# Fitting a helical minibinder to a BppU N-terminal domain

How does a helix, whose backbone hydrogen bonds are mostly spent on itself, hold a surface of strands and loops? Its side chains must cover greasy patches, satisfy exposed backbone groups and accommodate nearby charges. That is the problem posed by our target, a BppU N-terminal domain-containing protein from the Terrabacteria group.

Target sequence: MKKVMFDSEQYPDFTYENNGVGTVKVQVSAANQAFPLEGIEIEISKEINGDEVVFFTGKTNSSGIIDDIYLPAKKGKKDIESASDIIYTTYIITATNPKTNAIKKYDIAVFDGMKIIQPITFSTIS

Starting binder, 64 residues: DPKIEKLEREDPLLKKIMTKVIKEAKGNKEKFERLAHLEAIKYGMLSDPEFMKKVKMVHLNLFN

This is the structural model for those sequences.
Amino acid sequence: MKKVMFDSEQYPDFTYENNGVGTVKVQVSAANQAFPLEGIEIEISKEINGDEVVFFTGKTNSSGIIDDIYLPAKKGKKDIESASDIIYTTYIITATNPKTNAIKKYDIAVFDGMKIIQPITFSTIS
Amino acid sequence: DPKIEKLEREDPLLKKIMTKVIKEAKGNKEKFERLAHLEAIKYGMLSDPEFMKKVKMVHLNLFN
Repeated sequence: MKKVMFDSEQYPDFTYENNGVGTVKVQVSAANQAFPLEGIEIEISKEINGDEVVFFTGKTNSSGIIDDIYLPAKKGKKDIESASDIIYTTYIITATNPKTNAIKKYDIAVFDGMKIIQPITFSTIS
Repeated sequence: DPKIEKLEREDPLLKKIMTKVIKEAKGNKEKFERLAHLEAIKYGMLSDPEFMKKVKMVHLNLFN
């Protein structure tokens, strides 16, 4: 098992299956969303063929936000008849506060053509 | 749309949320997305992918 940055040529089956695009906004705060946290390290990854594949890394801004993160997502059927025809791609968000070394991990579902807003809350303000 | 009517008949919480969000978003796609997430958080449904599939279904109906 290795940890690598995503490269579509290295994961052709994943790339073919996930030819749509979903959008993610991350909002990080402390004290039950009262205080935005700047400088929180965000990594978005997925296990593919036993590898930990990293799709995004970044740090939250002064408002505790990273916006407009684009991720591959399953597109699904052209003719949608019911909600069961709608599919998504699962990723893991890992948020690390470098000042406290606190870590939060979440599974997120990313849908082609729709934005997901993921709040993340730490117990301490720093 | 009969597909949306069926979804909302079978899931009253979805109907409640979507009625409010559609009214407040006034046809704006970004506002719909933001308001739908705020309401889903309020009811603890953001982490439920099966509920969010239904939200996507409504989203497709409005903005496809």

Structures and outcomes alike are computed rather than measured, with each effect drawn from comparing modelled interfaces. Every trial mutates the binder, starting from the best design so far.

## Helix 4 and the rim of the interface

Q: Rate P to A at position 49 together with L to P at position 60: helps, hurts, or neutral?

A: Hurts, by prediction. In helix 4, the binder's P49 rests on target Y88, while L60 grazes target I80 and I86. The variant has no reliable bound pose. Proline may disrupt the helix at 60, but either mutation could be responsible.

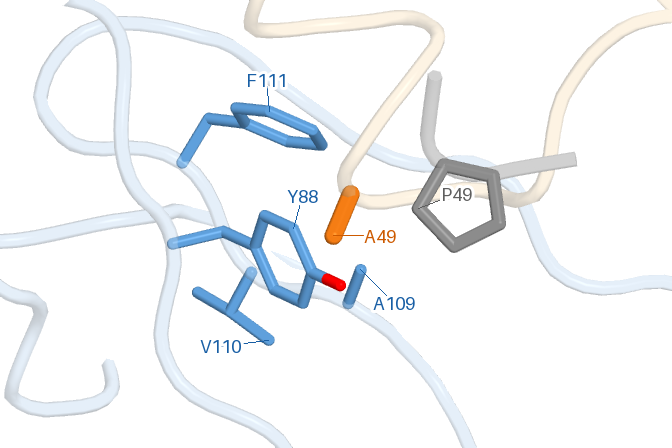
P to A at position 49, overlaid on the earlier pose near target Y88 and F111, with the old side chain gray, the new one orange and target residues blue. Each close-up shows one of several predicted models, with close polar atoms joined by dashes; the text counts only contacts that most of the models share.

Q: What do K to N at position 29 and I to F at position 41 do to predicted affinity?

A: They lower it. Both sit in helix 3, where K29 brushes target G113 and I41 lies against target P119. With both changed, the binder cannot be placed confidently, and their effects cannot be separated.

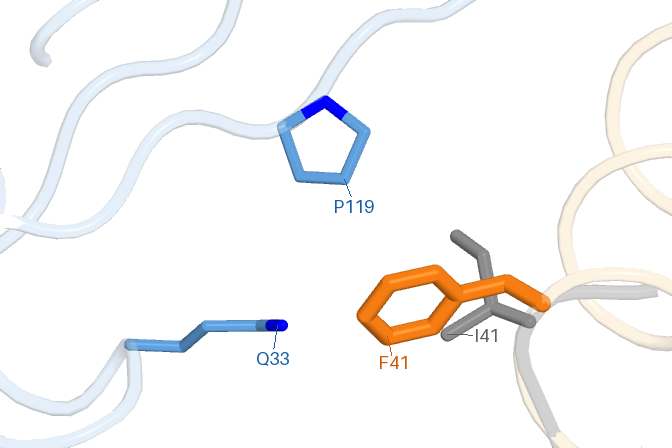
I to F at position 41, overlaid on the earlier pose near target Q33 and P119.

Q: Is the variant with K to V at position 3 predicted to bind worse than the best design so far?

A: Yes, it is worse. From helix 1, K3 hydrogen-bonds to the backbone of target I80 and leans on target E81. Valine offers neither that reach nor a charged tip, which may explain why the pose becomes uncertain.

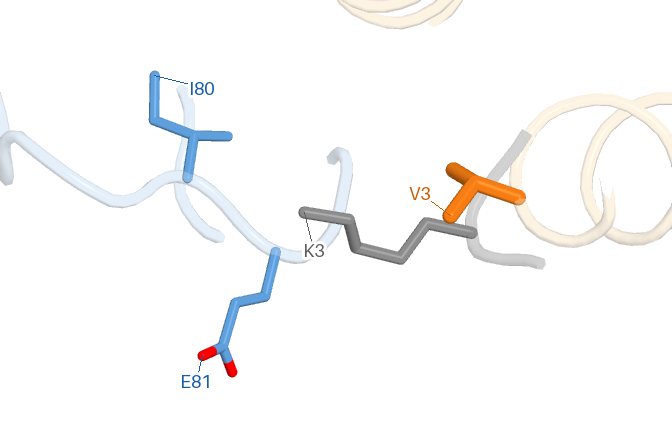
K to V at position 3, with target I80 and E81.

## Helix 3, its neighbours and the target's strands

Q: A colleague expects R to E at position 34 to weaken binding. Is that so?

A: No, it is predicted to bind more strongly. R34 in helix 3 hardly reaches target I117, whereas E34 packs against it, although binder H37 gives up a hydrogen bond to the backbone of target K115. Reversing the charge may also suit a strand bearing that lysine. We keep E34.

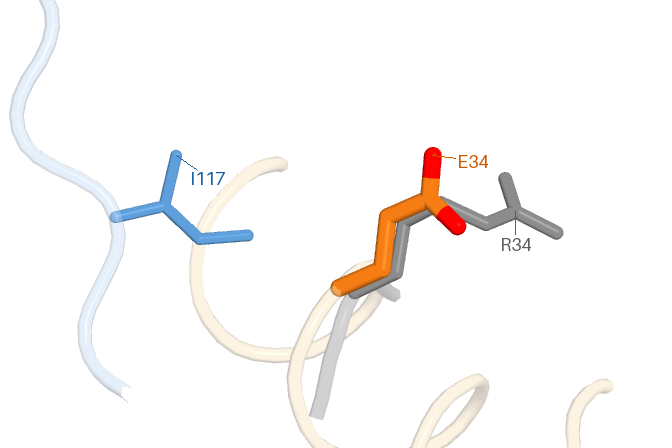
R to E at position 34, with target I117.

Q: Rate K to N at position 29 with P to W at position 49: helps, hurts, or neutral?

A: Hurts, in the prediction. W49 extends from proline's one partner, target Y88, to T90, D107, I108 and A109. But N29 loses the light touch on target G113, binder H37 loses its bond to the target's I117 backbone, and binder L46 leaves target P119. Perhaps the large ring shifts the binder, though both trials containing N29 have fared worse.

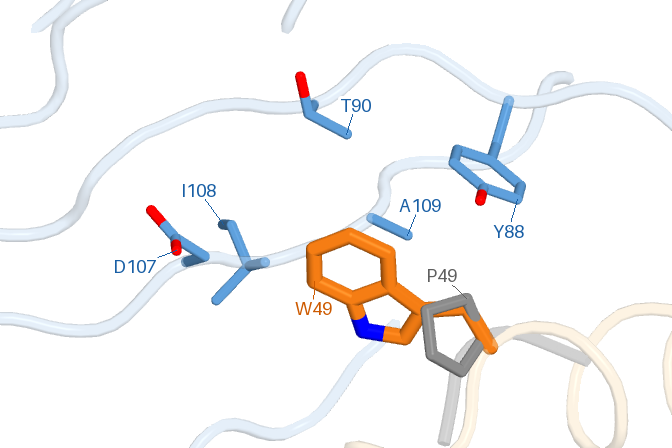
P to W at position 49, with target Y88, T90, D107, I108 and A109.

Q: Tell me what E to K at position 33 plus M to F at position 57 does to predicted affinity.

A: It lowers it sharply. E33 in helix 3 lies against target M114 and K115, and M57 in helix 4 against target I80, S82 and A83. No dependable pose remains. Placing a lysine beside K115 could be repulsive, but this pair alone cannot establish that.

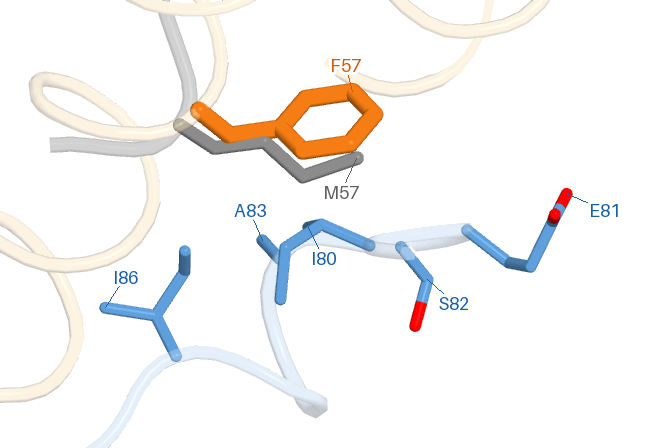
M to F at position 57, with target I80, E81, S82, A83 and I86.

Q: Is the variant with I to V at position 17 a worse binder in the model?

A: Yes, it is worse. Neither side chain makes lasting contact with the target from this spot in helix 2, so the contacts do not explain it. The missing methyl group might loosen the binder's own packing.

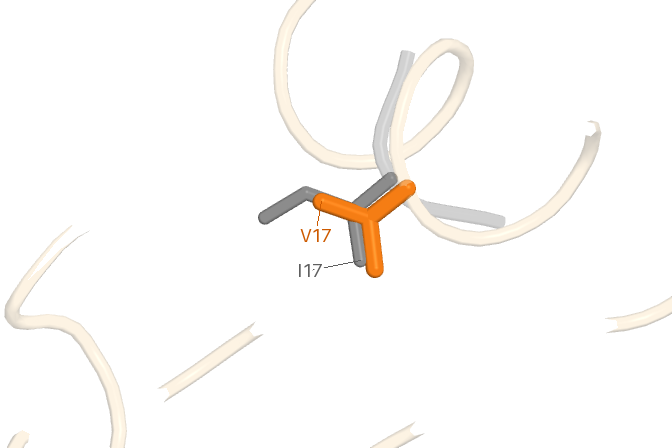
I to V at position 17, with no target residue close enough to draw.

## Helix 4 and the target's loops

Q: My colleague thinks K to Q at position 54 weakens binding. Do the predictions agree?

A: Yes, and by a wide margin. K54 in helix 4 only skims target A83, yet with glutamine the binder has no trustworthy pose. So faint a contact cannot explain this, though the lost positive charge may matter near the target's acidic E81.

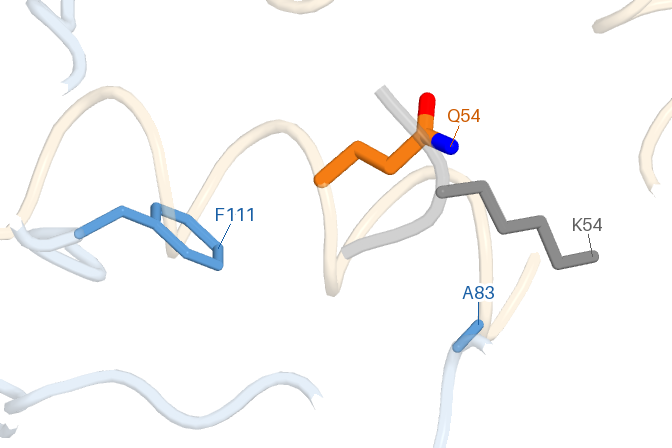
K to Q at position 54, overlaid on the earlier pose near target A83 and F111.

Q: Rate K to Y at position 56 with M to F at position 57: helps, hurts, or neutral?

A: Helps, according to the model. Y56 retains lysine's packing on target I86, F111 and M114 and its hydrogen bond to the D112 backbone, and now packs on D112 too. F57 adds target E81 and I86 to methionine's I80, S82 and A83. Elsewhere, binder L7 meets target A83 and binder K29 bonds to the target's G113 backbone, while binder K3 loses its bond to I80.

The two rings plausibly cover this partly greasy surface more fully, though neither earns the credit alone. Since F57 is tolerated here, suspicion for the earlier loss shifts toward K33. Y56 and F57 both carry forward.

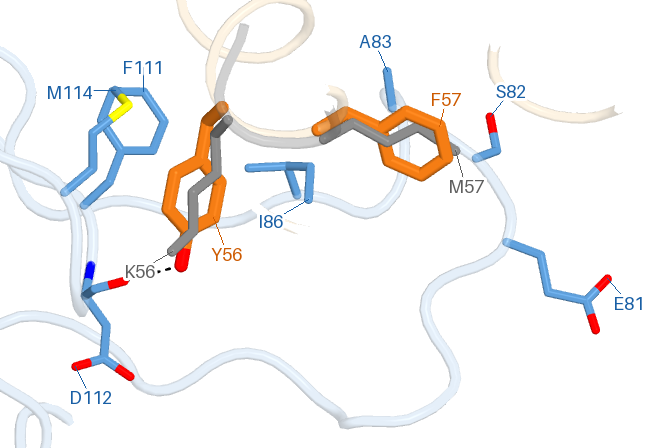
K to Y at position 56 and M to F at position 57, with target residues including A83, I86, F111, D112 and M114.

Q: What happens to predicted affinity with E to L at position 33 and E to W at position 50?

A: It falls steeply, and the pose becomes unreliable. E33 now hydrogen-bonds to the backbone of target K115 as well as packing on M114 and K115, and a leucine side chain cannot form that bond. E50 in helix 4 merely grazes target Y88. Both replacements of E33 accompany large losses, suggesting that it matters, although neither is tested alone.

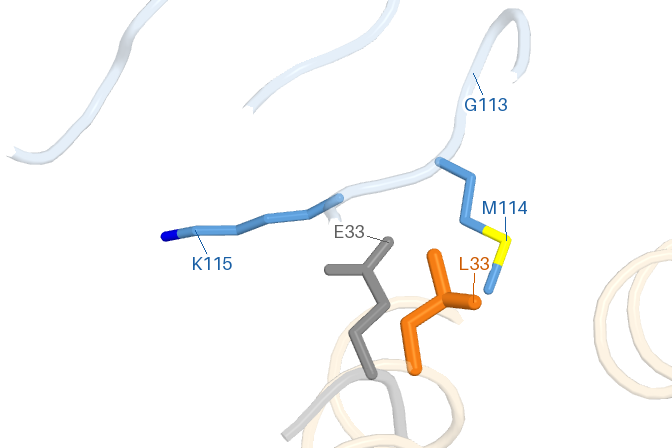
E to L at position 33, with target G113, M114 and K115.

Q: Is the variant with F to N at position 57 and H to V at position 59 predicted to bind worse?

A: Yes, much worse, with no convincing pose. F57 spans target I80 through A83 and I86, and H59 rests on target M114. Small, polar asparagine probably cannot replace that ring, and both new residues are less comfortable in a helix.

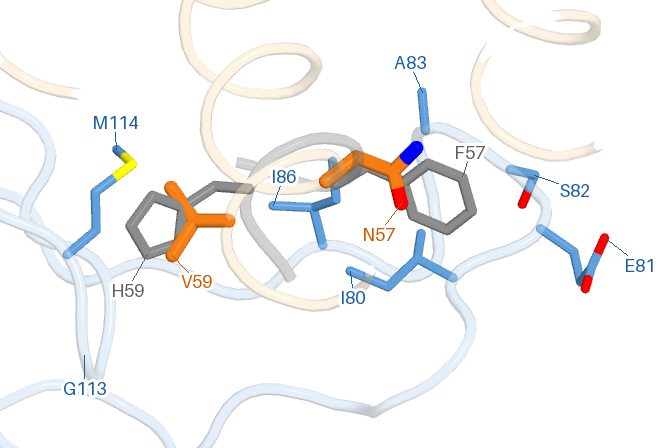
F to N at position 57 and H to V at position 59, with target residues including I80, A83, I86 and M114.

## The two helices along the strand edge

Q: Would a colleague be right to expect weaker binding from E to K at position 34 with H to F at position 37?

A: Yes, the predicted loss is large, and the binder's placement is uncertain. E34 by now only brushes target I117, while H37 packs on target I116 and I117 and bonds to the I117 backbone. Phenylalanine cannot make that hydrogen bond, and lysine restores the positive charge removed earlier. Either could contribute.

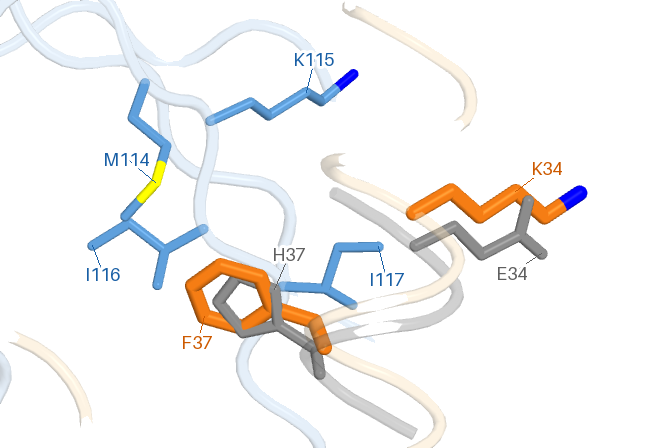
H to F at position 37 and E to K at position 34, with target M114, K115, I116 and I117.

Q: Rate K to E at position 53: helps, hurts, or neutral?

A: Hurts, as modelled. K53 in helix 4 stretches across target S84, I86, Y88 and F111, while E53 retains only I86 and Y88. Lysine's longer hydrocarbon stem seems better suited to this aromatic patch, and charge may also play a part.

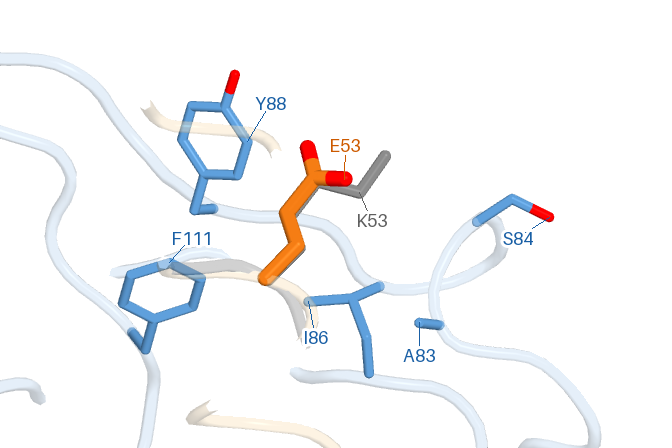
K to E at position 53, with target A83, S84, I86, Y88 and F111.

Q: Tell me what H to S at position 37 does to predicted affinity.

A: It raises it greatly. S37 preserves the packing and backbone hydrogen bond with target I117 but gives up I116, and binder L46 moves from target P119 to Q118. A small hydroxyl may satisfy the strand's edge with less crowding, which also fits the poor showing of the pair containing F37. We keep S37.

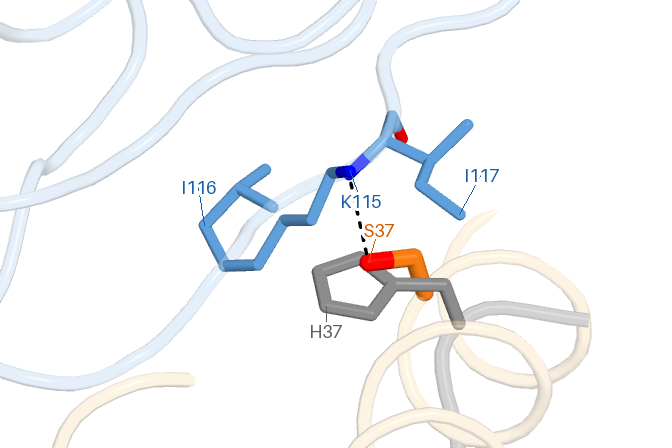
H to S at position 37, with target K115, I116 and I117.

Q: Is the variant with M to V at position 52 predicted to bind worse than the best design so far?

A: Yes, far worse. Both side chains pack on target F111 from helix 4. The variant even gains a salt bridge from binder K3 to target E81 and a contact from binder L46 to target I116, so the contacts leave the loss unexplained. Short, branched valine may fill the space poorly or strain the helix.

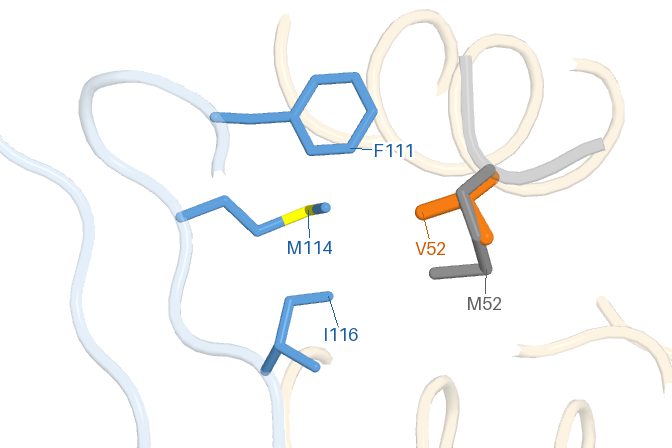
M to V at position 52, with target F111, M114 and I116.

Q: My colleague suspects that D to S at position 1 with I to F at position 41 weakens binding. What is your opinion?

A: No, the model favors stronger binding. Position 1 has no persistent target contact either way. F41 packs on target P119 as isoleucine did, and binder K3 gains a salt bridge with target E81. Aromatic rings often sit well against proline, but neither mutation is isolated, and F41 fared worse earlier alongside N29 in a different background. Both mutations stay.

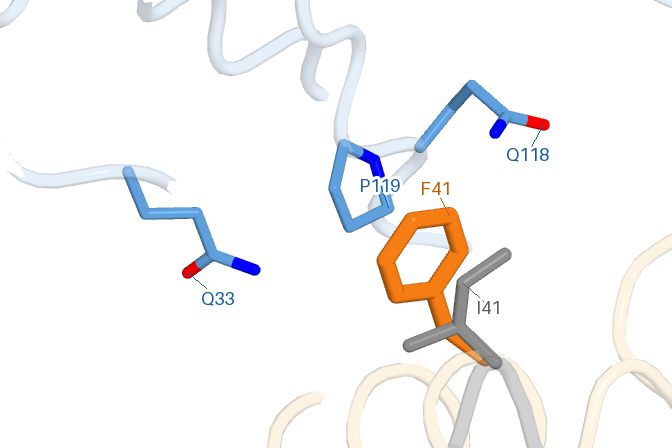
I to F at position 41, with target Q33, Q118 and P119.

## The whole interface

The best design overall carries S1, E34, S37, F41, Y56 and F57. It is predicted to bind far better than the start, with a confidently modelled interface.

Final sequence: SPKIEKLEREDPLLKKIMTKVIKEAKGNKEKFEELASLEAFKYGMLSDPEFMKKVYFVHLNLFN

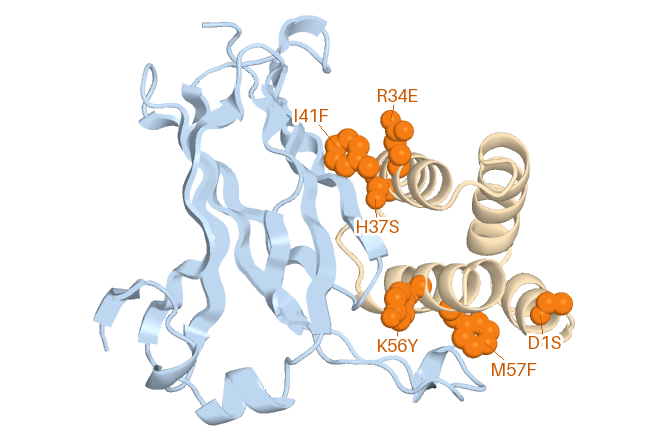
The final complex, with the target pale blue, the binder pale orange and side chains that differ from the start as orange spheres.

Q: What does this target want from a binder?

A: The predictions favor broad packing from helix 4: M52 on target F111, a long K53 across I86, Y88 and F111, and aromatic rings at 56 and 57 covering the target's surface from I80 to I86 and F111 to M114. From helix 3, they favor polar side chains at bonds to the target's backbone: K29 to G113, E33 to K115 and, most clearly, a small S37 to I117. Glutamate is preferred over arginine at 34, F41 can cover target P119, and K3 pairs with target E81.

They disfavor valine at binder positions 3, 17 and 52, glutamate at 53 and glutamine at 54. With less certainty, because the evidence comes from pairs, they also disfavor replacing K29 or E33, a nonpolar ring at 37, a small polar residue at 57 and proline at 60. Extra contacts alone do not ensure better predicted binding.